# Nanobody substitutions against a fibronectin type-III domain-containing protein

Target, a fibronectin type-III domain-containing protein from *Cafeteria roenbergensis*: MAAASADGAAPPKPDPPLPQNPQEESIDLEWAAVAGATGYIVLVRLFPEPFESAKEHFVLGDACKTTVSPLRPTSTYGFRLVAVRGTARSEPSEECMMDTQAADCTPKERKCAVM

Starting nanobody (numbered sequentially, not by an antibody scheme): QVQLVESGGGLVQAGGSLKVSCAASGRTFSTLTVAWFRQAPGKEREFVSGINYLGSTKYADSVKGRFTISRDNTKNTVSLQMDSLKPEDTAVYYCAALYGYRGGDFREEYFSYWGQGTQVTVSS

Computed backbone of the complex, before any changes:
Amino acid sequence: MAAASADGAAPPKPDPPLPQNPQEESIDLEWAAVAGATGYIVLVRLFPEPFESAKEHFVLGDACKTTVSPLRPTSTYGFRLVAVRGTARSEPSEECMMDTQAADCTPKERKCAVM
Amino acid sequence: QVQLVESGGGLVQAGGSLKVSCAASGRTFSTLTVAWFRQAPGKEREFVSGINYLGSTKYADSVKGRFTISRDNTKNTVSLQMDSLKPEDTAVYYCAALYGYRGGDFREEYFSYWGQGTQVTVSS
């Protein structure tokens, strides 16, 4: 029982997050809780930008899900999950990818174009 | 790091059936999208069928109605049941995977992980 001696250690590398519910400008992600994590960061890149230029999306509290927004419609995004314990960060997960949906241009939603 | 291993290839008579399987390593199989590609001698590799992590499927026109893709998340496998086989189906069959899903387009350059292939030969 050496829990105190493990304080400050980085969490293990997470599994990739599961992308869901793609919309025109957002994508939901969820994942399994990582042992020892107190929070999470999602690294977000717009394909084909390299992951070294990915932006950080901070997850509220210790939630194991998030909605990433705003995103560009009709675009491919890559995501990697980072688990956080205090100031220590895990290695990033393997990348998962998901496309946003196309922008909705149906006539009933084009009021501004008429005006 | 995902490792993919194909099995089930072999020699079969035209009109016959064969099932090829793709086993994936790791506990994150349920988030993989998996596709089958094939390459006949002297031809470019072509898409055959795919199944995304949500269970949605797609088929190349040349195999629709004859091939059925399925996945088993408890065994970490994706299978391709090939019925009514033709000599034109002779090829090396590769499984490929990515985490997530990229539209409805199963272009081979989207896939990060590849197996080594299994030979399917259909005799006339």

All structures and binding changes were predicted computationally, not measured.

## 1. Y101K + Y113K

Y101K + Y113K, both in CDR3, was predicted to be strongly beneficial. Binder Lys101 kept the tyrosine's backbone hydrogen bond to target Met97, packed against that residue and added a salt bridge to target Asp99. Lys113 replaced a hydrogen bond to target Glu94 with packing and a salt bridge. Binder Tyr110 also reached Met97, while Gly103 lost its backbone hydrogen bond to Asp99. Charge pairing probably helped, though the lysines' contributions could not be separated. This design became the parent.

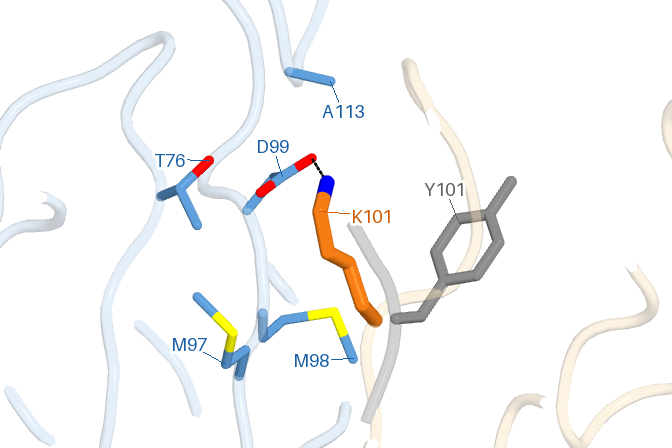
Y101K near target Thr76, Met97, Met98 and Asp99, with the old side chain gray, the new one orange and target residues blue. The close-ups each come from a single predicted structure, whose polar contacts are dashed; the text follows the consensus of the predictions, so the two can differ.

## 2. G104Y + K113Y

With G104Y + K113Y in CDR3, the modelled interaction got weaker. Binder position 104 made no consistent target contact with either residue, and Tyr113 exchanged the salt bridge to target Glu94 for a hydrogen bond. The nanobody shifted, gaining some hydrophobic packing but losing the salt bridge from its Lys101 to target Asp99, a possible cause of the decline. The parent was kept.

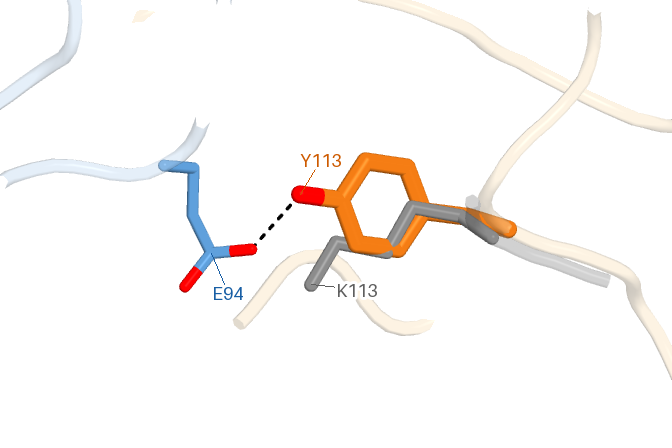
K113Y beside target Glu94.

## 3. T31E + Y110F

T31E + Y110F was predicted to be harmful. In CDR1, Thr31 had rested against target Leu18, whereas glutamate only grazed target Pro16, suggesting that a charge suited this nonpolar patch poorly. In CDR3, Phe110 still packed against target Phe47 and Met97, though a cost from losing the hydroxyl could not be excluded. Neither substitution was retained.

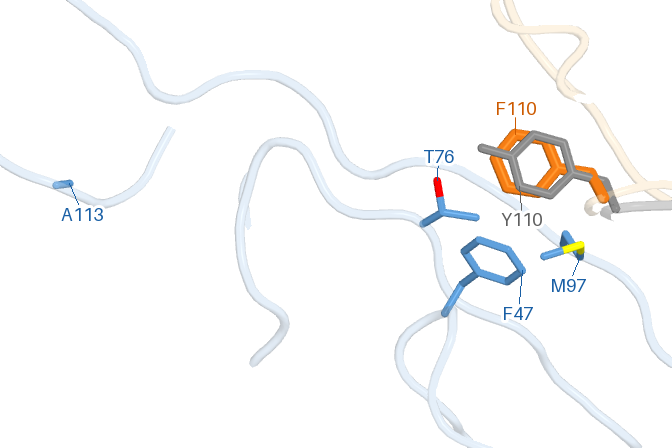
Y110F with target Phe47, Thr76 and Met97.

## 4. Y53K + Y99R

Y53K + Y99R was predicted to be highly deleterious. In the parent, CDR2 Tyr53 lightly touched target Leu18, Pro19 and Met98. CDR3 Tyr99 lay against target Pro16, Glu94, Glu95 and Cys96 and made a backbone hydrogen bond with Met97. The variant could not be placed reliably, so lost aromatic packing was only a plausible explanation. The parent stayed.

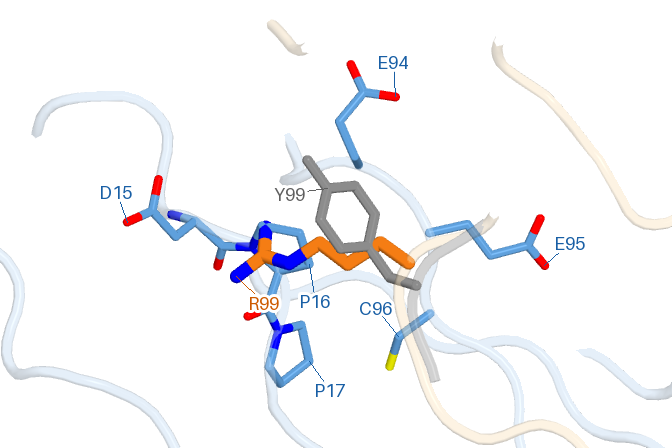
Y99R overlaid on the parent's pose, near target Pro16, Glu94, Glu95 and Cys96.

## 5. K101Y + Y110F

The modelled interaction became much weaker with K101Y + Y110F. Binder Tyr101 preserved the backbone bond to target Met97 but offered target Asp99 a hydrogen bond in place of a salt bridge. Binder Phe110 kept the same packing partners as tyrosine. The lost charge was a likely cause, although Y110F had now appeared in two unfavorable designs. Both substitutions were dropped.

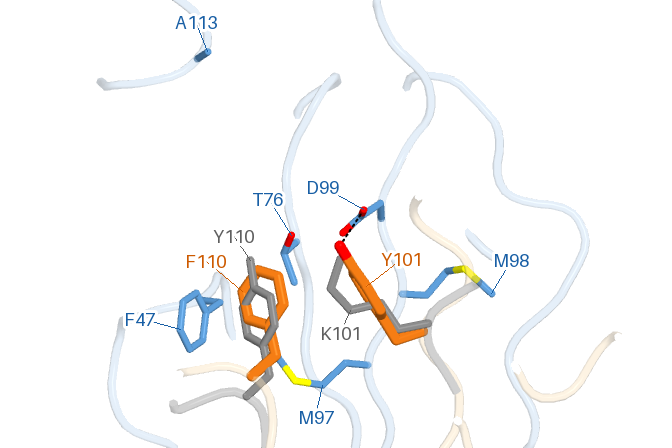
K101Y + Y110F among target Phe47, Thr76, Met97 and Asp99.

## 6. R27N + K101S

R27N + K101S was predicted to be very harmful. The short, neutral replacements removed salt bridges from CDR1 Arg27 to target Asp15 and from CDR3 Lys101 to target Asp99. Ser101 held the backbone bond to target Met97, and binder Gly103 regained its bond to Asp99, but these apparently could not replace the charge pairs. The parent was unchanged.

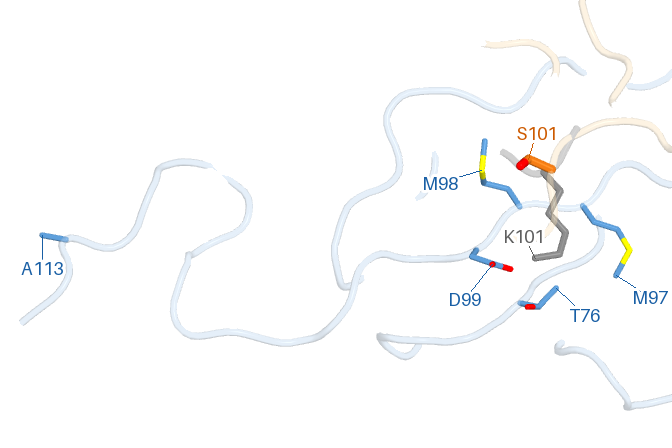
K101S near target Thr76, Met97, Met98 and Asp99.

## 7. T31M + R102T

T31M + R102T was predicted to be helpful. Binder Met31 packed against both Pro16 and Leu18 of the target, where threonine had reached only Leu18. In CDR3, Thr102 merely brushed target Met98, against which arginine had packed. Better coverage of the nonpolar patch by methionine seemed the likelier benefit, though it was not tested alone. Both substitutions entered the parent.

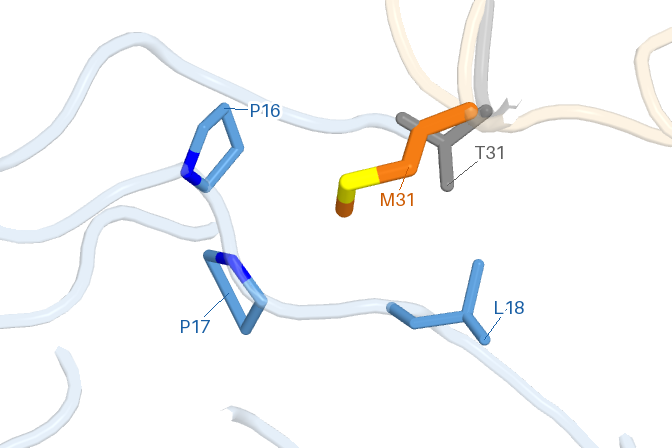
T31M beside target Pro16, Pro17 and Leu18.

## 8. G100S + Y110E

G100S + Y110E, both in CDR3, weakened the modelled interaction. Ser100 packed against target Pro19, which glycine had scarcely reached. Glu110 kept contact with target Phe47 but lost Met97, and binder Met31 lost its packing with target Leu18. New contacts, including a hydrogen bond from binder Arg107 to target Thr76, apparently did not offset the lost hydrophobic packing. The design was set aside.

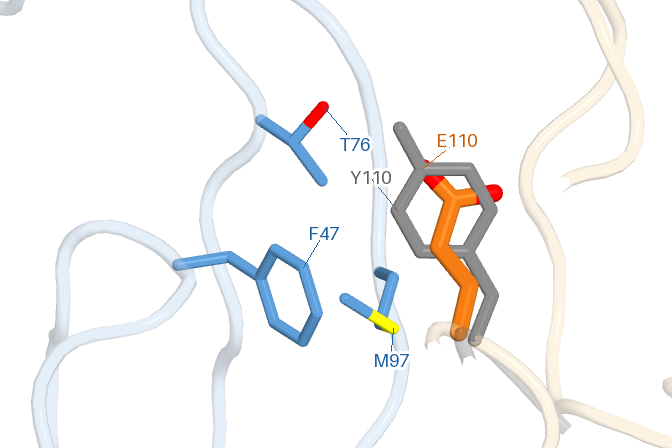
Y110E with target Phe47, Thr76 and Met97.

## 9. M31T + K101L

M31T + K101L was predicted to be strongly deleterious. Binder Thr31 retained target Leu18 but gave up Pro16. Binder Leu101 kept the backbone bond to target Met97 and packed against Met98, yet could not form the Asp99 salt bridge. As with tyrosine and serine, this suggested that position 101 needed its charge. The parent remained in place.

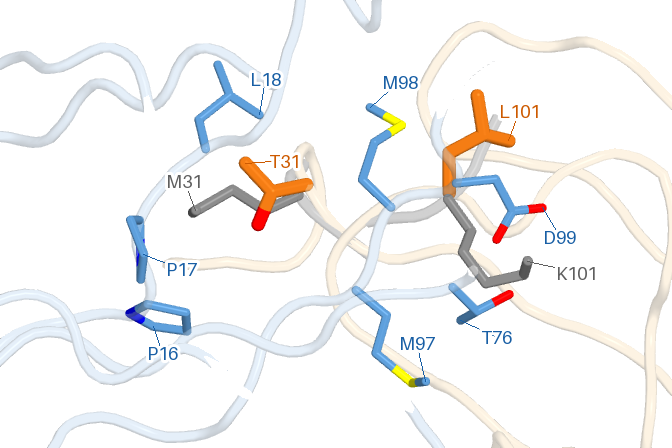
M31T + K101L with target Pro16, Leu18, Met97, Met98 and Asp99.

## 10. G100A + K113Y

With G100A + K113Y, the modelled interaction got stronger. Binder Ala100 packed against target Pro19, while Tyr113 replaced the salt bridge to target Glu94 with a hydrogen bond. Binder Tyr53, Tyr99 and Lys101 gained packing with target Met98, Glu95 and Thr76, respectively, although Tyr53 lost a hydrogen bond to the Pro19 backbone.

Alanine's methyl group may have seated CDR3 more snugly. K113Y had accompanied a decline in design 2, so the partner substitution or the background evidently mattered. This design became the parent.

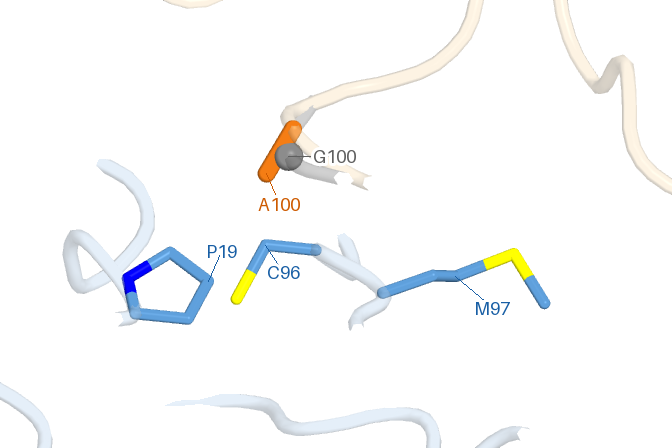
G100A near target Pro19, Cys96 and Met97.

## 11. L98N + A100L

L98N + A100L was predicted to be severely harmful. In the parent's CDR3, Leu98 only skimmed target Met97, and Ala100 sat against target Pro19. The variant had no dependable binding pose, so contacts could not explain the result. Disturbed loop shape or a poor fit of leucine were both possible. Neither substitution was carried forward.

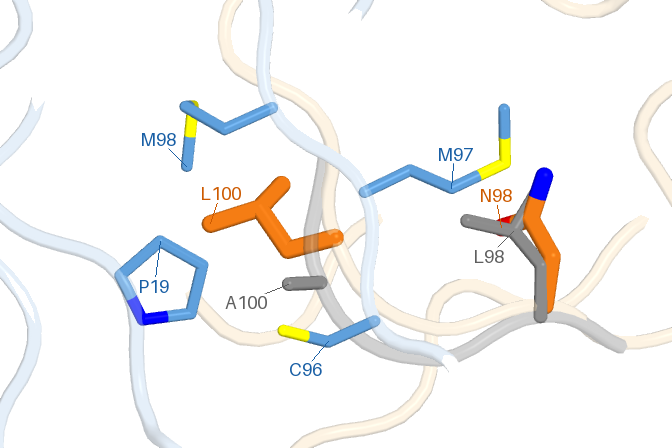
L98N + A100L superimposed on the parent's pose, with target Pro19, Cys96, Met97 and Met98.

## 12. R27K + Y53R

R27K + Y53R made the modelled interaction far weaker. Binder Lys27 preserved the salt bridge to target Asp15. Binder Arg53 traded tyrosine's packing against target Met98 for a hydrogen bond to the target's Pro19 backbone. Losing the aromatic contact with methionine may have been costly, though lysine may also have been an imperfect replacement for Arg27. The parent was kept.

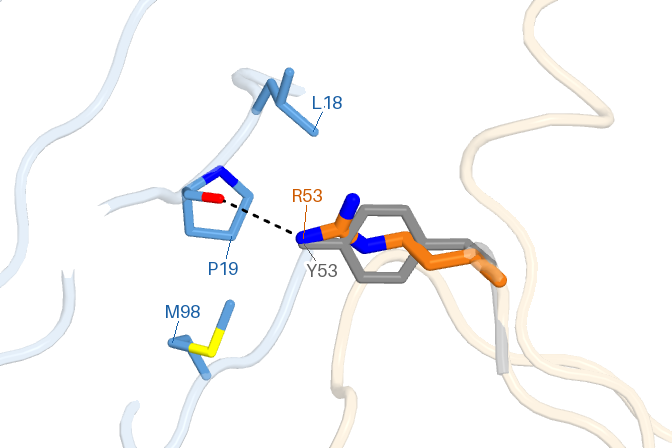
Y53R beside target Leu18, Pro19 and Met98.

## 13. M31V + Y110R

M31V + Y110R was predicted to be highly deleterious. Binder Met31 had covered target Pro16 and Leu18, and binder Tyr110 had covered target Phe47 and Met97. No reliable pose emerged for comparison. Valine's shorter reach and arginine's charge could each have suited these nonpolar patches poorly. The design was dropped.

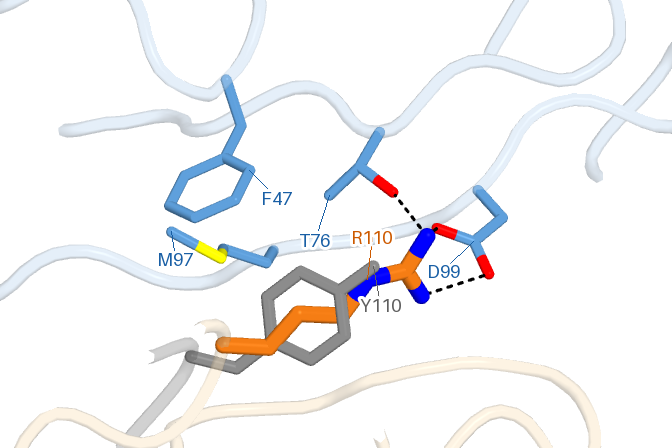
Y110R near target Phe47, Thr76, Met97 and Asp99.

## 14. A100I + Y113H

A100I + Y113H was predicted to be roughly neutral. Binder Ile100 reached target Leu18 as well as Pro19, whereas His113 lost the hydrogen bond to target Glu94 and hardly met it. Binder Tyr53 and Lys101 also lost some packing. Gains and losses may have cancelled, and the tolerance of isoleucine argued against bulk alone explaining design 11. The parent was not replaced.

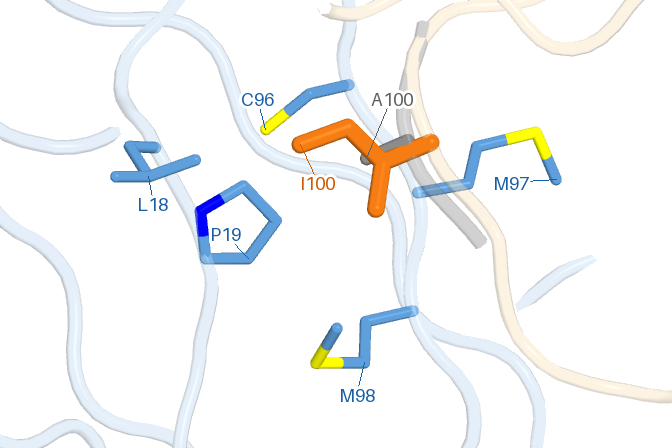
A100I with target Leu18, Pro19, Cys96, Met97 and Met98.

## 15. Y110L + Y113W

The modelled interaction weakened sharply with Y110L + Y113W. Binder Leu110 still contacted target Phe47 and Met97, while Trp113 lay against target Glu94 without tyrosine's hydrogen bond. Either the missing bond or the loss of a flat ring beside Phe47 could have been responsible. The parent kept both tyrosines.

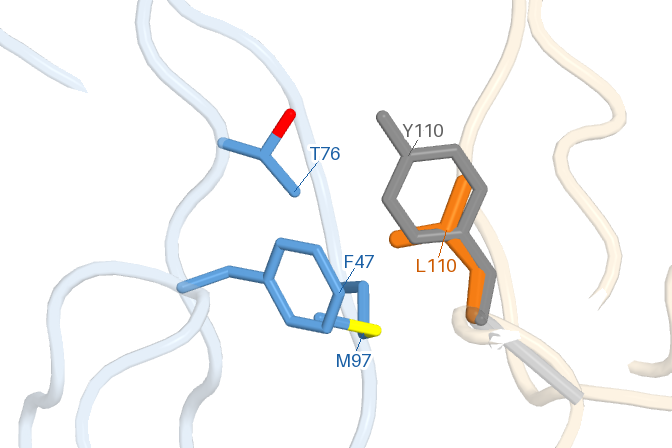
Y110L beside target Phe47, Thr76 and Met97.

## 16. G103H + Y113F

G103H + Y113F was predicted to be very harmful. CDR3 position 103 stayed in marginal contact with target Asp99. Binder Phe113 packed against target Glu94 but lacked the hydroxyl to bond with it. Binder Tyr53 and Lys101 lost packing with target Met98 and Asp99, respectively. These losses, or reduced loop flexibility, apparently outweighed the separation of binder Asp105 from the like-charged Asp99. The parent stayed.

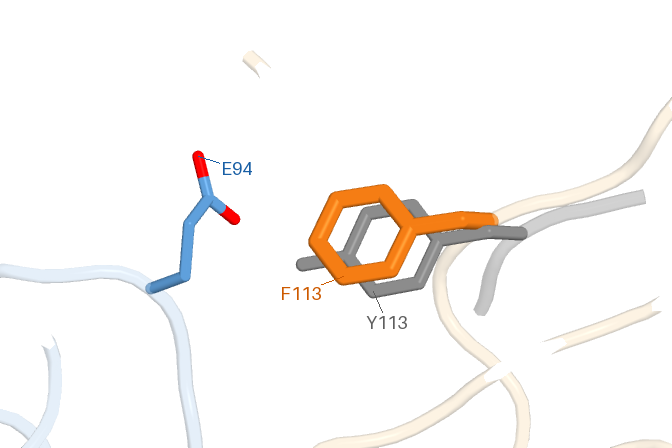
Y113F next to target Glu94.

## 17. L98P + Y99R

L98P + Y99R was predicted to be strongly deleterious. Binder Leu98 had made little target contact, but Tyr99 had packed against target Pro16 and the Glu94–Cys96 stretch. As in design 4, which also carried Arg99, the pose was uncertain. Beyond the loss of the ring, proline may have distorted the neighboring backbone that paired with target Met97. Neither substitution was kept.

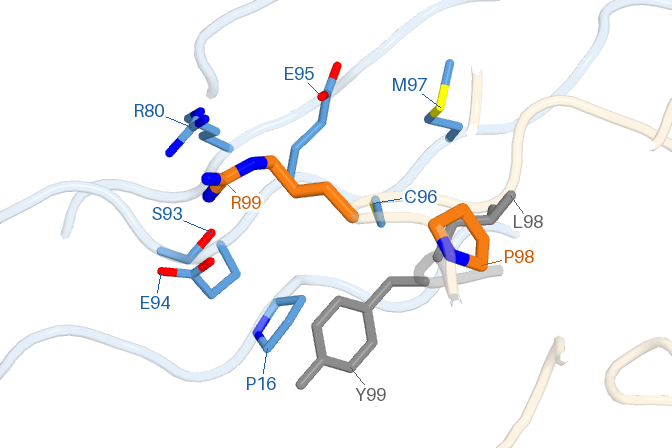
L98P + Y99R overlaid on the parent's pose, near target Pro16, Glu94, Glu95, Cys96 and Met97.

## 18. Y99N + Y113R

With Y99N + Y113R, the modelled interaction got much weaker. Binder Asn99 kept contact with target Pro16 and Cys96 and the backbone bond to Met97, but exchanged packing against Glu94 and Glu95 for a hydrogen bond to the Glu95 backbone. Binder Arg113 formed a salt bridge with Glu94, while Lys101 lost packing with target Asp99. The new polar contacts seemed insufficient to replace the tyrosines, and the parent was retained.

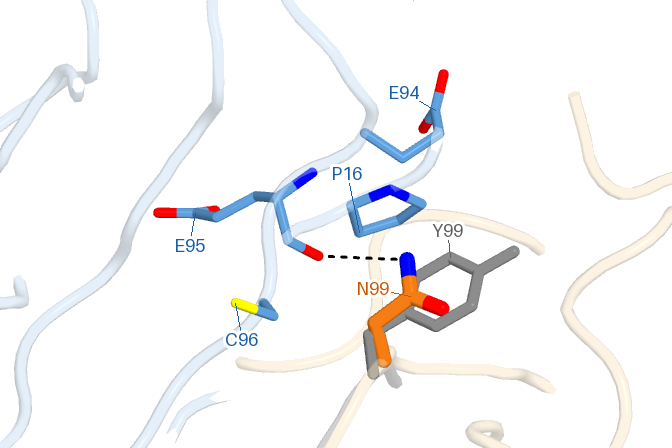
Y99N among target Pro16, Glu94, Glu95 and Cys96.

## Final design and what the predictions favored

Design 10 was the best overall, with a confidently modelled interface and a predicted interaction far stronger than at the start. It carried T31M + G100A + Y101K + R102T, position 113 having returned to tyrosine.

Final sequence: QVQLVESGGGLVQAGGSLKVSCAASGRTFSMLTVAWFRQAPGKEREFVSGINYLGSTKYADSVKGRFTISRDNTKNTVSLQMDSLKPEDTAVYYCAALYAKTGGDFREEYFSYWGQGTQVTVSS

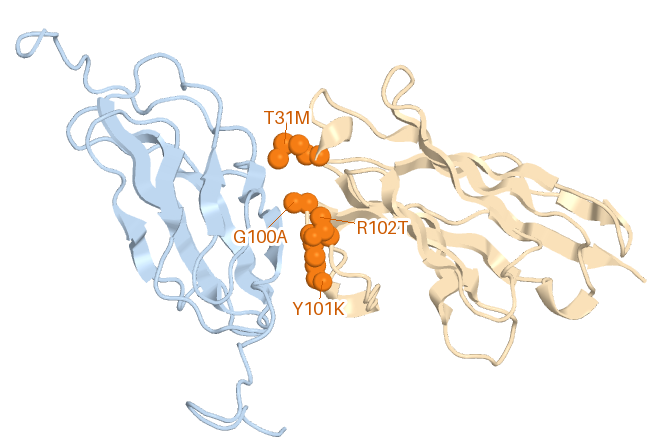
The final complex, with the target pale blue, the binder pale orange and side chains differing from the start as orange spheres.

Because substitutions came in pairs, preferences at single positions remained inferences. The predictions favored a CDR3 that paired its backbone with target Met97 through positions 99 and 101, with a broadly packing tyrosine at 99 and a positive lysine at 101 facing target Asp99.

Around this core, they favored nonpolar coverage: binder Met31 over target Pro16 and Leu18, Ala100 against target Pro19 (isoleucine appeared tolerable), Tyr53 against target Met98, and Tyr110 against target Phe47 and Met97. The other acidic contacts were best served by binder Arg27 opposite target Asp15 and by a hydrogen bond donor at 113, tyrosine or lysine, opposite target Glu94.

The predictions disfavored designs that removed the charge at binder position 101, put charges at 31, 53, 99 or 110, or replaced Leu98, Tyr99 or Tyr110. Those with bulky residues in place of Gly103 or Gly104, or with phenylalanine or tryptophan at 113, also fared worse. An added salt bridge or hydrogen bond did not reliably compensate for lost packing.